Fitting a nanobody to the loops of a bacterial DUF5666 protein

A site made largely of loops, with charged and polar side chains surrounding a few greasy ones, poses an awkward chemical problem. A binder has to cover the nonpolar patches while replacing the hydrogen bonds that nearby polar groups made with water. Here the site belonged to a bacterial DUF5666 domain-containing protein, and the binder was a 121-residue nanobody. All structures and binding changes below were predicted by a computer model, and none was observed experimentally.

Target sequence: MRRALAIASALILPSAAFAHHSAIRFDLTIRDNRVSGIVKEWEPANPHTKIVLEITDEKGTRDVEFEGHSRNNYYRGGWRDGMVKVGDKITLIAAPTRDGSDGGYALGVITADGTRF

Starting nanobody: QVQLVESGGGLVQAGGSLRLSCAASGFTGIILVMYWYRQAPGKEREWVAAIDAETGITRYADSVKGRFTISRDNAKNTVYLQMNSLKPEDTAVYYCNVASLDVADELDEYWGQGTQVTVSA

Predicted structure:
């Protein structure tokens, strides 16, 4: 019986373990946030795709990095090589950061020609 | 194998209430957030509510705020949608959706089969 008590507390785990999972830092409860910009980088990979958009808003024009789904997940969603190119204007359906900093998690992508994945 | 099973749908008169359940099983990673969506005939699927699995923060579509409540039972990986003051425009198939981190640190989304809610005038 000695084994049970501390383990439940340890499994709620030091915050450091959760801080290493990239998706945890985003507010995934927000599903209706759209961010548009010009593609500066599109690097599909597993487990996460790197996306950099040039964004213009009240803060000015700047490059903002987003994390996206894995290459495999986007492929299952209909993405194919060549659909996103540097210089394209795209829209991300992006969960914002929990702390309000620049960035987000791209739950979906709308390409320049209107295709969604 | 991950499975999401919705239940609790049915026929109810306007002004009535229903409670939907979604039992989640087979996850090997970390559930991050659980959602309800709905799809009315001839319309696109729309987001209804969300609950963060860690913080318990909830969010609602404007059309359901004040009438619907999302909650979860942490011990059972079950999410609920309490629907009060139902209107005919709430008629739809309601879907449970879960986002989780798998063992490879990929974010994956899973969908249930849906449960029909019909609200008569």
């Amino acid at each position: 019986m000695r084994r049970a008590l501390a383990i439940a507390s340890a499994l709620i785990l030091p915050s450091a373990a959760f801080a290493h999972h990239s998706a945890i830092r985003f507010d995934l409860t927000i599903r209706d946030n759209r961010v548009s910009g010009i593609v500066k980088e599109w690097e599909p990979a597993n487990p996460h795709t790197k996306i950099v958009l040039e964004i213009t808003d009240e803060k000015g024009t700047r490059d903002v990095e987003f994390e996206g789904h894995s290459r495999n997940n986007y492929y299952r969603g209909g993405w194919r090589d060549g659909m996103v190119k540097v210089g394209d204007k795209i829209t991300l359906i992006a969960a914002p950061t929990r702390d309000g900093s620049d960035g987000g998690y791209a739950l979906g992508v709308i390409t320049a020609d209107g295709t969604r994945f | 194998q991950v499975q999401l099973v919705e239940s609790g749908g049915g026929l109810v008169q306007a002004g009535g209430s229903l409670r939907l359940s979604c039992a989640a099983s087979g996850f090997t990673g970390i559930i991050l957030v659980m959602y309800w969506y709905r799809q009315a005939p001839g319309k696109e699927r729309e987001w209804v509510a969300a609950i963060d699995a860690e913080t318990g923060i909830t969010r609602y579509a404007d059309s359901v705020k004040g009438r619907f409540t999302i909650s979860r039972d942490n011990a059972k990986n079950t999410v609920y949608l309490q629907m009060n003051s139902l209107k005919p425009e709430d008629t739809a198939v309601y879907y449970c959706n879960v986002a989780s981190l798998d063992v490879a640190d990929e974010l994956d989304e899973y969908w249930g089969q849906g449960t029909q809610v019909t609200v008569s005038a």

Residues are numbered sequentially along each chain, with no antibody scheme. At the start, the nanobody's CDR1 and CDR2 loops and nearby framework met the target stretch from D27 to R31, while CDR3 reached toward target H21, P47, H48 and N73. A script chose the edits, building each mutant on the working design, meaning the best one so far.

1. D52N/E106D/L107E altered a salt bridge to target R98, a glutamate hydrogen bonded to target S70, and a leucine resting against target L28, H69 and Y105. The mutant ranked far worse than the starting design and was dropped. The model could not place it reliably, so its contacts were unknown. Putting charge into the leucine's partly nonpolar seat may have been costly, as may losing the salt bridge.

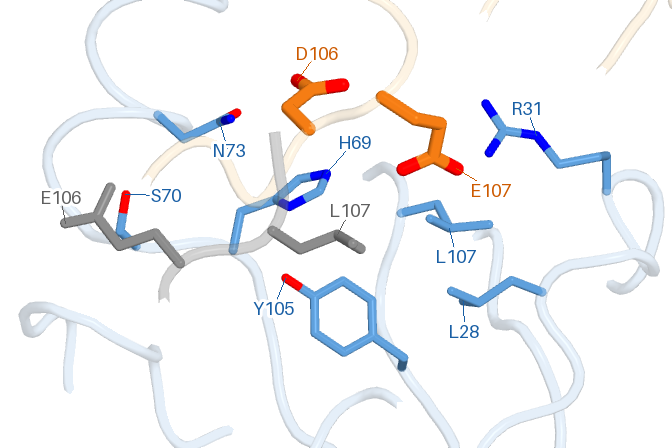
L107E and E106D laid onto the earlier pose near target L28, S70 and Y105, with old side chains gray, new ones orange and target residues blue. Only one of the repeated predictions is pictured each time, with dashes for its possible hydrogen bonds; only those that persist from model to model count as bonds in the text.

2. A99L/D108N changed two CDR3 residues: an alanine with no lasting target contact and an aspartate paired with target R76. Predicted affinity was higher, and this became the working design. Binder L99 now reached target L28, while N108 exchanged the salt bridge for a hydrogen bond to target N73. Extra nonpolar burial was a plausible benefit, though neither edit was tested alone.

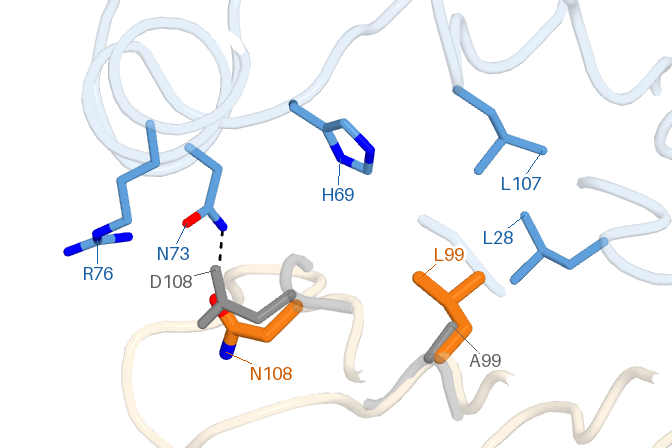
D108N and A99L with target L28, N73 and R76.

3. G29L/A50T enlarged a CDR1 glycine that had no regular partner and a CDR2 alanine lying against target T29. The result was a poorer predicted binder and was set aside. Binder L29 found nothing to hold. T50 still met target T29, which gained contact with binder D52 but lost it with V33. Crowding there, or reduced backbone freedom without the glycine, could have been responsible.

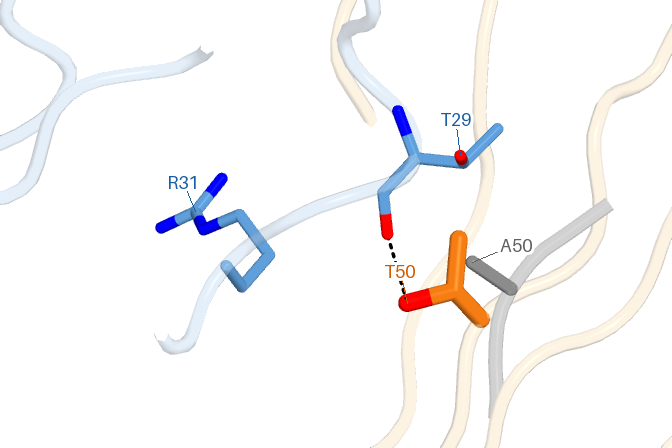
A50T beside target T29 and R31.

4. In M34R/E54G/N97H, only the asparagine had been steadily engaged, through a hydrogen bond to target R31. The combination was predicted to be advantageous, and all three edits were carried forward. H97 preserved that bond, and R34 and G54 stayed out of regular contact. Elsewhere, binder E109 settled against target H69 and hydrogen bonded to it. The edited residues' own contacts did not explain the gain, which may have been indirect.

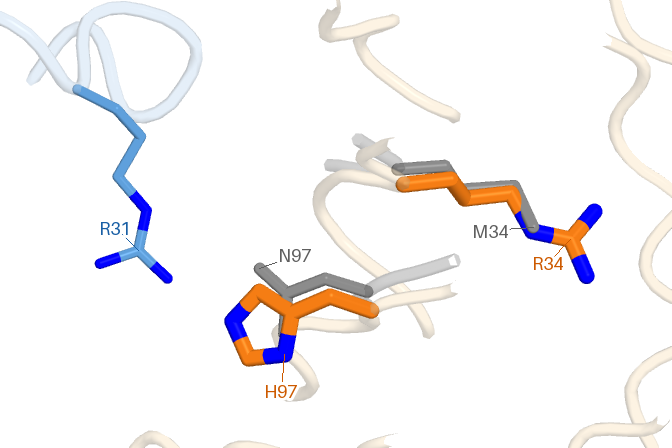
N97H and M34R with target R31.

5. R59Y/H97Y/E109D replaced an arginine that bridged to target D27 and lay along T29 and I30, together with two partners of target R31. By the model, this mutant was far less likely to bind, and the working design stood. No dependable complex emerged. Removing the arginine's charge while changing the reach of the groups around target R31 probably disrupted polar pairings that need precise distances.

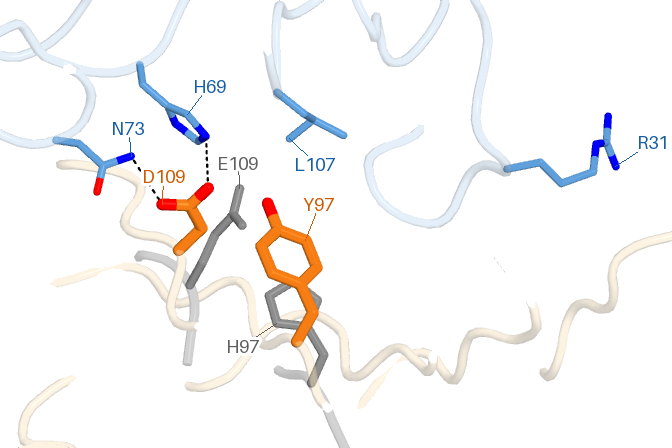
E109D and H97Y with target R31, H69 and N73.

6. Y35L/R59S/L99G shortened three side chains. Binder Y35 had hydrogen bonded to the backbone of target L28 and flanked R31, R59 had paired with target D27, and L99 had covered target L28 and L107. Predicted affinity was much lower, so none was kept. The binding geometry was too uncertain to read, but the smaller residues presumably left this target loop with too little support.

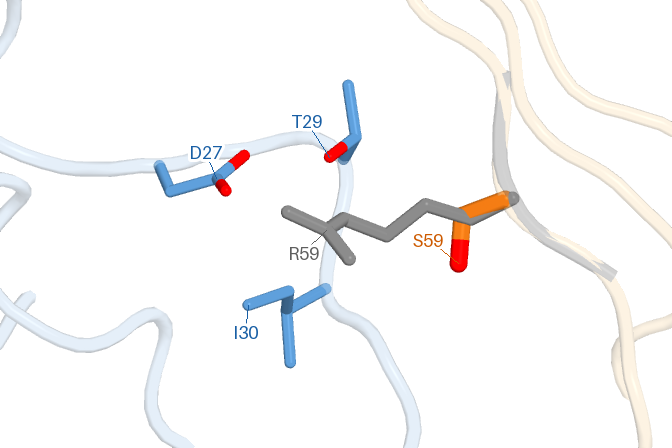
R59S laid onto the earlier pose beside target D27, T29 and I30.

7. E106Y/N108S changed the CDR3 residues that hydrogen bonded to target S70 and N73, respectively. The mutant ranked worse and was discarded. Y106 spread across target N46, P47 and S70 without the hydrogen bond, and S108 only grazed target N73. Binder L107 also lost contact with target L28. A broader aromatic surface apparently did not make up for these losses.

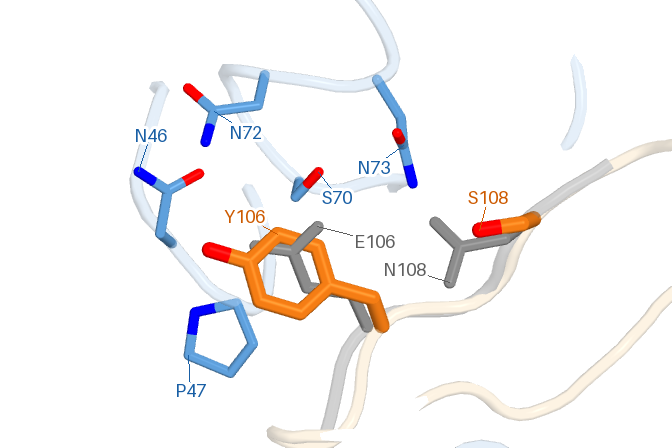
E106Y and N108S among target N46, P47, S70 and N73.

8. L99H/D105Y replaced the leucine against target L28 and L107 and an aspartate that hydrogen bonded to target H21 beside P47 and H48. The pair was predicted to be severely damaging and was rejected. H99 made only glancing contacts. Binder Y105 kept a backbone bond to target H48 and reached F18, but let go of H21. The salt bridge from binder E109 to target R31 also disappeared, suggesting that the disturbance spread beyond the edited positions.

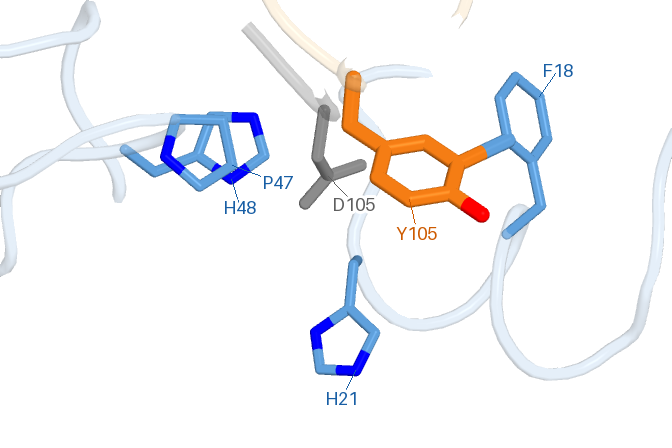
D105Y with target F18, H21, P47 and H48.

9. L101E/A104L exchanged a leucine lying against target H21 and an alanine that just brushed target P47. This mutant was a better predicted binder and became the working design. E101 hydrogen bonded to target H21, L104 remained marginal, and binder L107 gained contact with target S22. The histidine may have been better served by a polar partner, although the two edits were not separated.

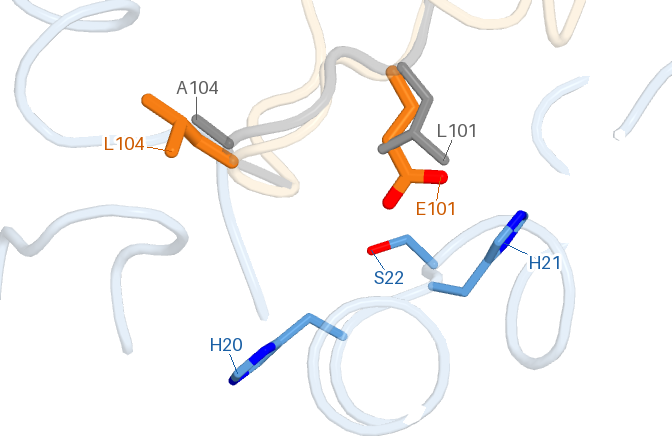
L101E and A104L near target H20, H21 and S22, with the old binder laid onto the new pose.

10. Y35W/I57L/L107H altered the tyrosine bonded to target L28 and R31, an isoleucine skimming target T29, and the leucine seated among target S22, L28 and Y105. It ranked far worse and was not retained. W35 bonded to the backbone of target T29 instead, and binder W47 lost target R31. H107 hydrogen bonded to target Y105 but left S22 and L28. The new bonds seemingly could not replace the original fit around target L28 and R31.

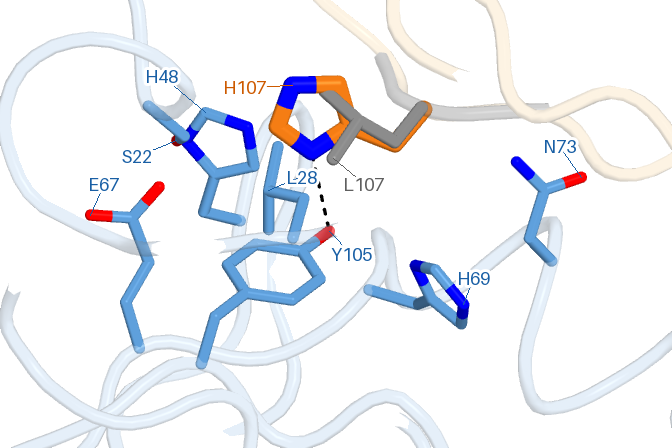
L107H amid target S22, L28, H48, N73 and Y105.

11. Y35R/D105N changed that same tyrosine and the aspartate that touched target P47 and made a backbone bond to H48. The model made binding far less likely, leaving the working design unchanged. N105 retained both contacts and added target A19. R35 still bonded to the backbone of target L28, but brought positive charge close to target R31, which lost binder W47 and H97. Repulsion between the arginines was a likely contributor.

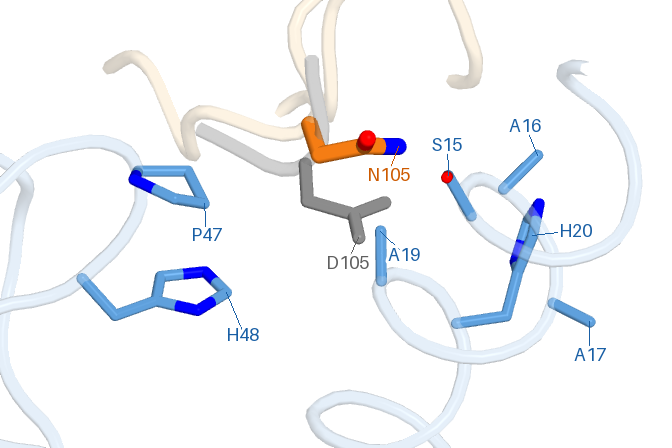
D105N near target A19, P47 and H48.

12. I30F/Y35W enlarged two binder CDR1 residues, an isoleucine in faint contact with target I7 and the tyrosine joining target L28 and R31. Predicted affinity was far lower, and the mutant was dropped. F30 reached target A19 and H20, while W35 again bonded to the backbone of target T29 and binder W47 again lost target R31. Seeing this pattern with different companion edits suggested that tryptophan fitted position 35 poorly.

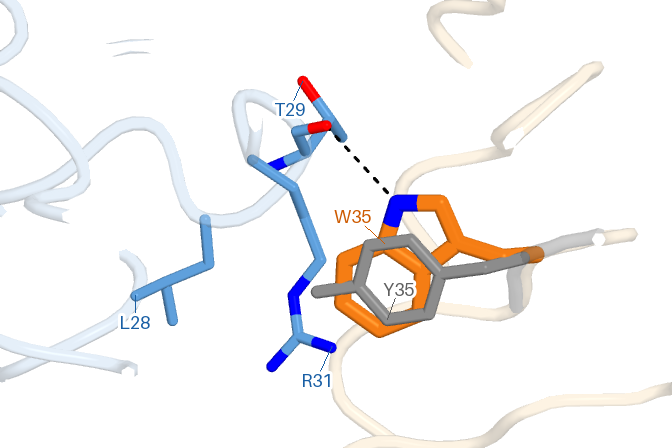
Y35W beside target L28, T29 and R31.

13. Y35S/E101N trimmed the tyrosine at target L28 and R31 and neutralized the glutamate bonded to target H21. The edits were predicted to be damaging and were not kept. The nanobody shifted, leaving S35 scarcely in reach of target R31 and N101 against target H20. Binder H97 also lost its bond to target R31. Serine has a hydroxyl, but was probably too short to put it where tyrosine did.

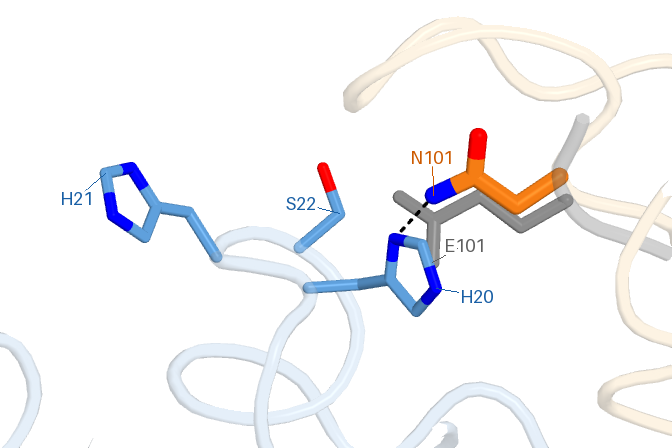
E101N with target H20, H21 and S22.

14. V33F/R59W put large aromatics in place of the valine touching target L28 and T29 and the arginine bonded to target D27 and T29. The mutant was a much poorer predicted binder and was set aside. The model settled on no trustworthy arrangement. Crowding was possible, and, as with tyrosine and serine at position 59, the positive charge facing target D27 was gone.

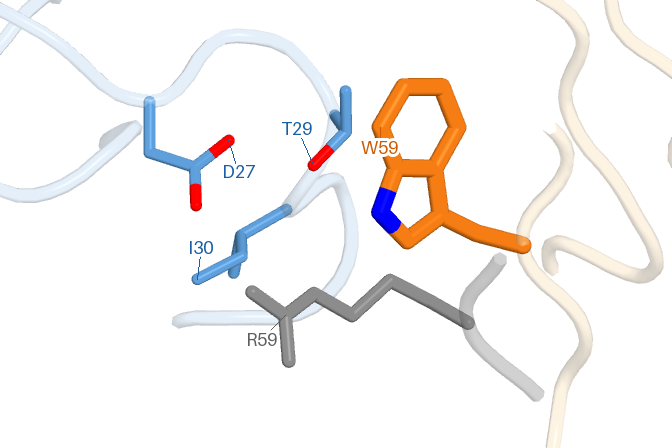
R59W with target D27, T29 and I30.

15. V33I/Y35N added a carbon to the valine on target L28 and T29 and substituted an amide for the tyrosine bonded to target L28 and R31. It ranked worse, so the working design stayed. I33 kept the valine's contacts. N35 touched target R31 but made neither of the tyrosine's hydrogen bonds, and binder H97 lost its own bond to that arginine. Those missing bonds offered the likeliest explanation.

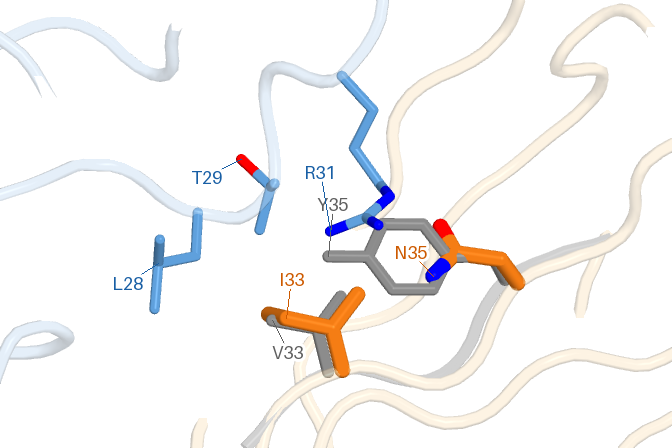
V33I and Y35N alongside target L28, T29 and R31.

16. G54S/E109F changed a glycine without a steady partner and the glutamate that paired with target R31 and hydrogen bonded to H69. The combination was predicted to be strongly damaging and was rejected. In a shifted complex, S54 brushed target R98 and F109 lay against target H69 and N73. Binder H97 and L99 lost target R31 and L28, respectively. Removing the arginine's countercharge probably unsettled the surrounding interface.

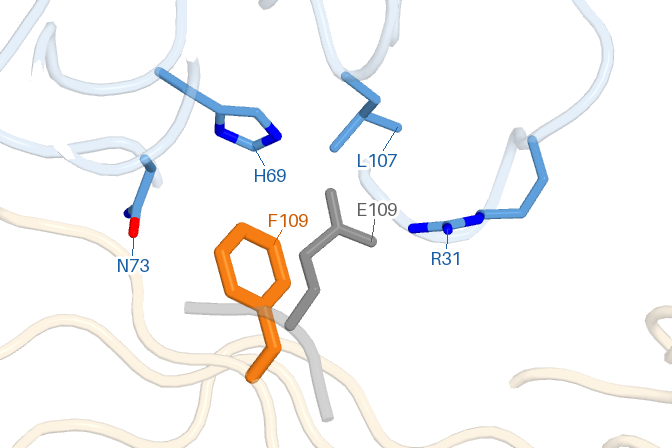
E109F near target R31, H69 and N73.

17. A50Q/D52Q lengthened two CDR2 residues that touched target T29, the aspartate also forming a salt bridge with target R98. Predicted affinity was much lower, and neither edit was adopted. Q50 bonded to the backbone of target T29, while Q52 stayed against that threonine without the salt bridge. The nanobody moved, and binder V33 and W47 lost target L28 and R31, respectively. Added bulk and lost charge may both have mattered.

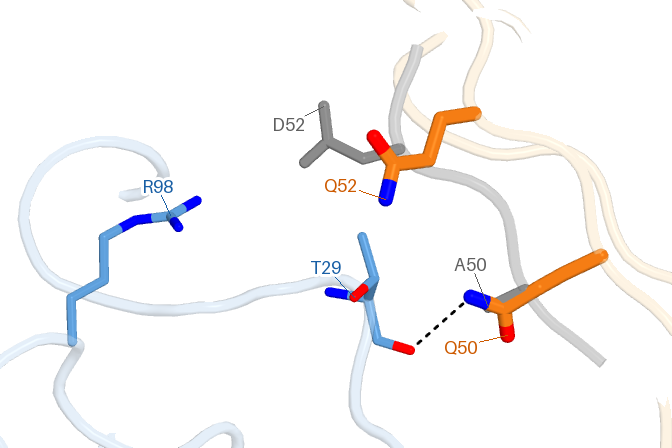
D52Q and A50Q with target T29 and R98.

The best design overall was mutant 9, which carried M34R/E54G/N97H/A99L/L101E/A104L/D108N. It ranked far better than the start, and its interface was predicted with confidence.

Final nanobody: QVQLVESGGGLVQAGGSLRLSCAASGFTGIILVRYWYRQAPGKEREWVAAIDAGTGITRYADSVKGRFTISRDNAKNTVYLQMNSLKPEDTAVYYCHVLSEDVLDELNEYWGQGTQVTVSA

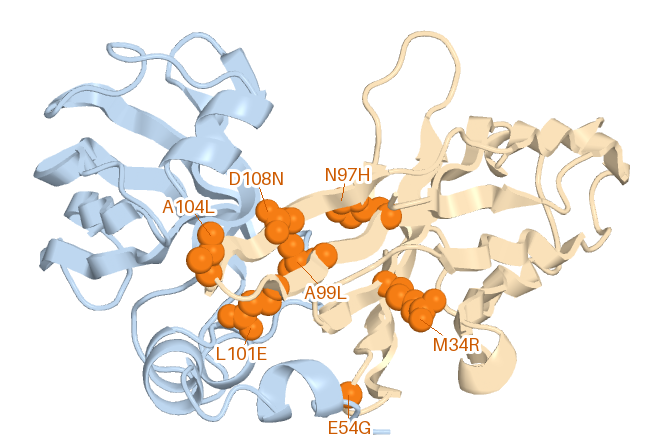
The whole final complex, with the target pale blue, the binder pale orange and side chains that differ from the start as orange spheres.

The predictions favored a close fit to the target loop from D27 to R31. Target R31 was surrounded by binder Y35, Y37, W47, H97 and E109, combining aromatic surfaces, hydrogen bonds and a negative charge. Target L28 was covered by aliphatic side chains at binder positions 33, 99 and 107. A small residue at binder position 50 sat against target T29, while binder R59 and D52 supplied countercharges for target D27 and R98. Farther along CDR3, the favored design used polar E101, E106 and N108 to bond to target H21, S70 and N73, with the backbone of D105 holding target H48.

Because edits always came in groups, these preferences remained inferences. The most consistent warning was that every mutant replacing binder Y35 or R59 ranked worse. The predictions also argued against positive charge beside target R31, polar replacements for the leucines covering target L28, extra bulk at binder position 50, and giving up the acids at binder positions 52 and 109.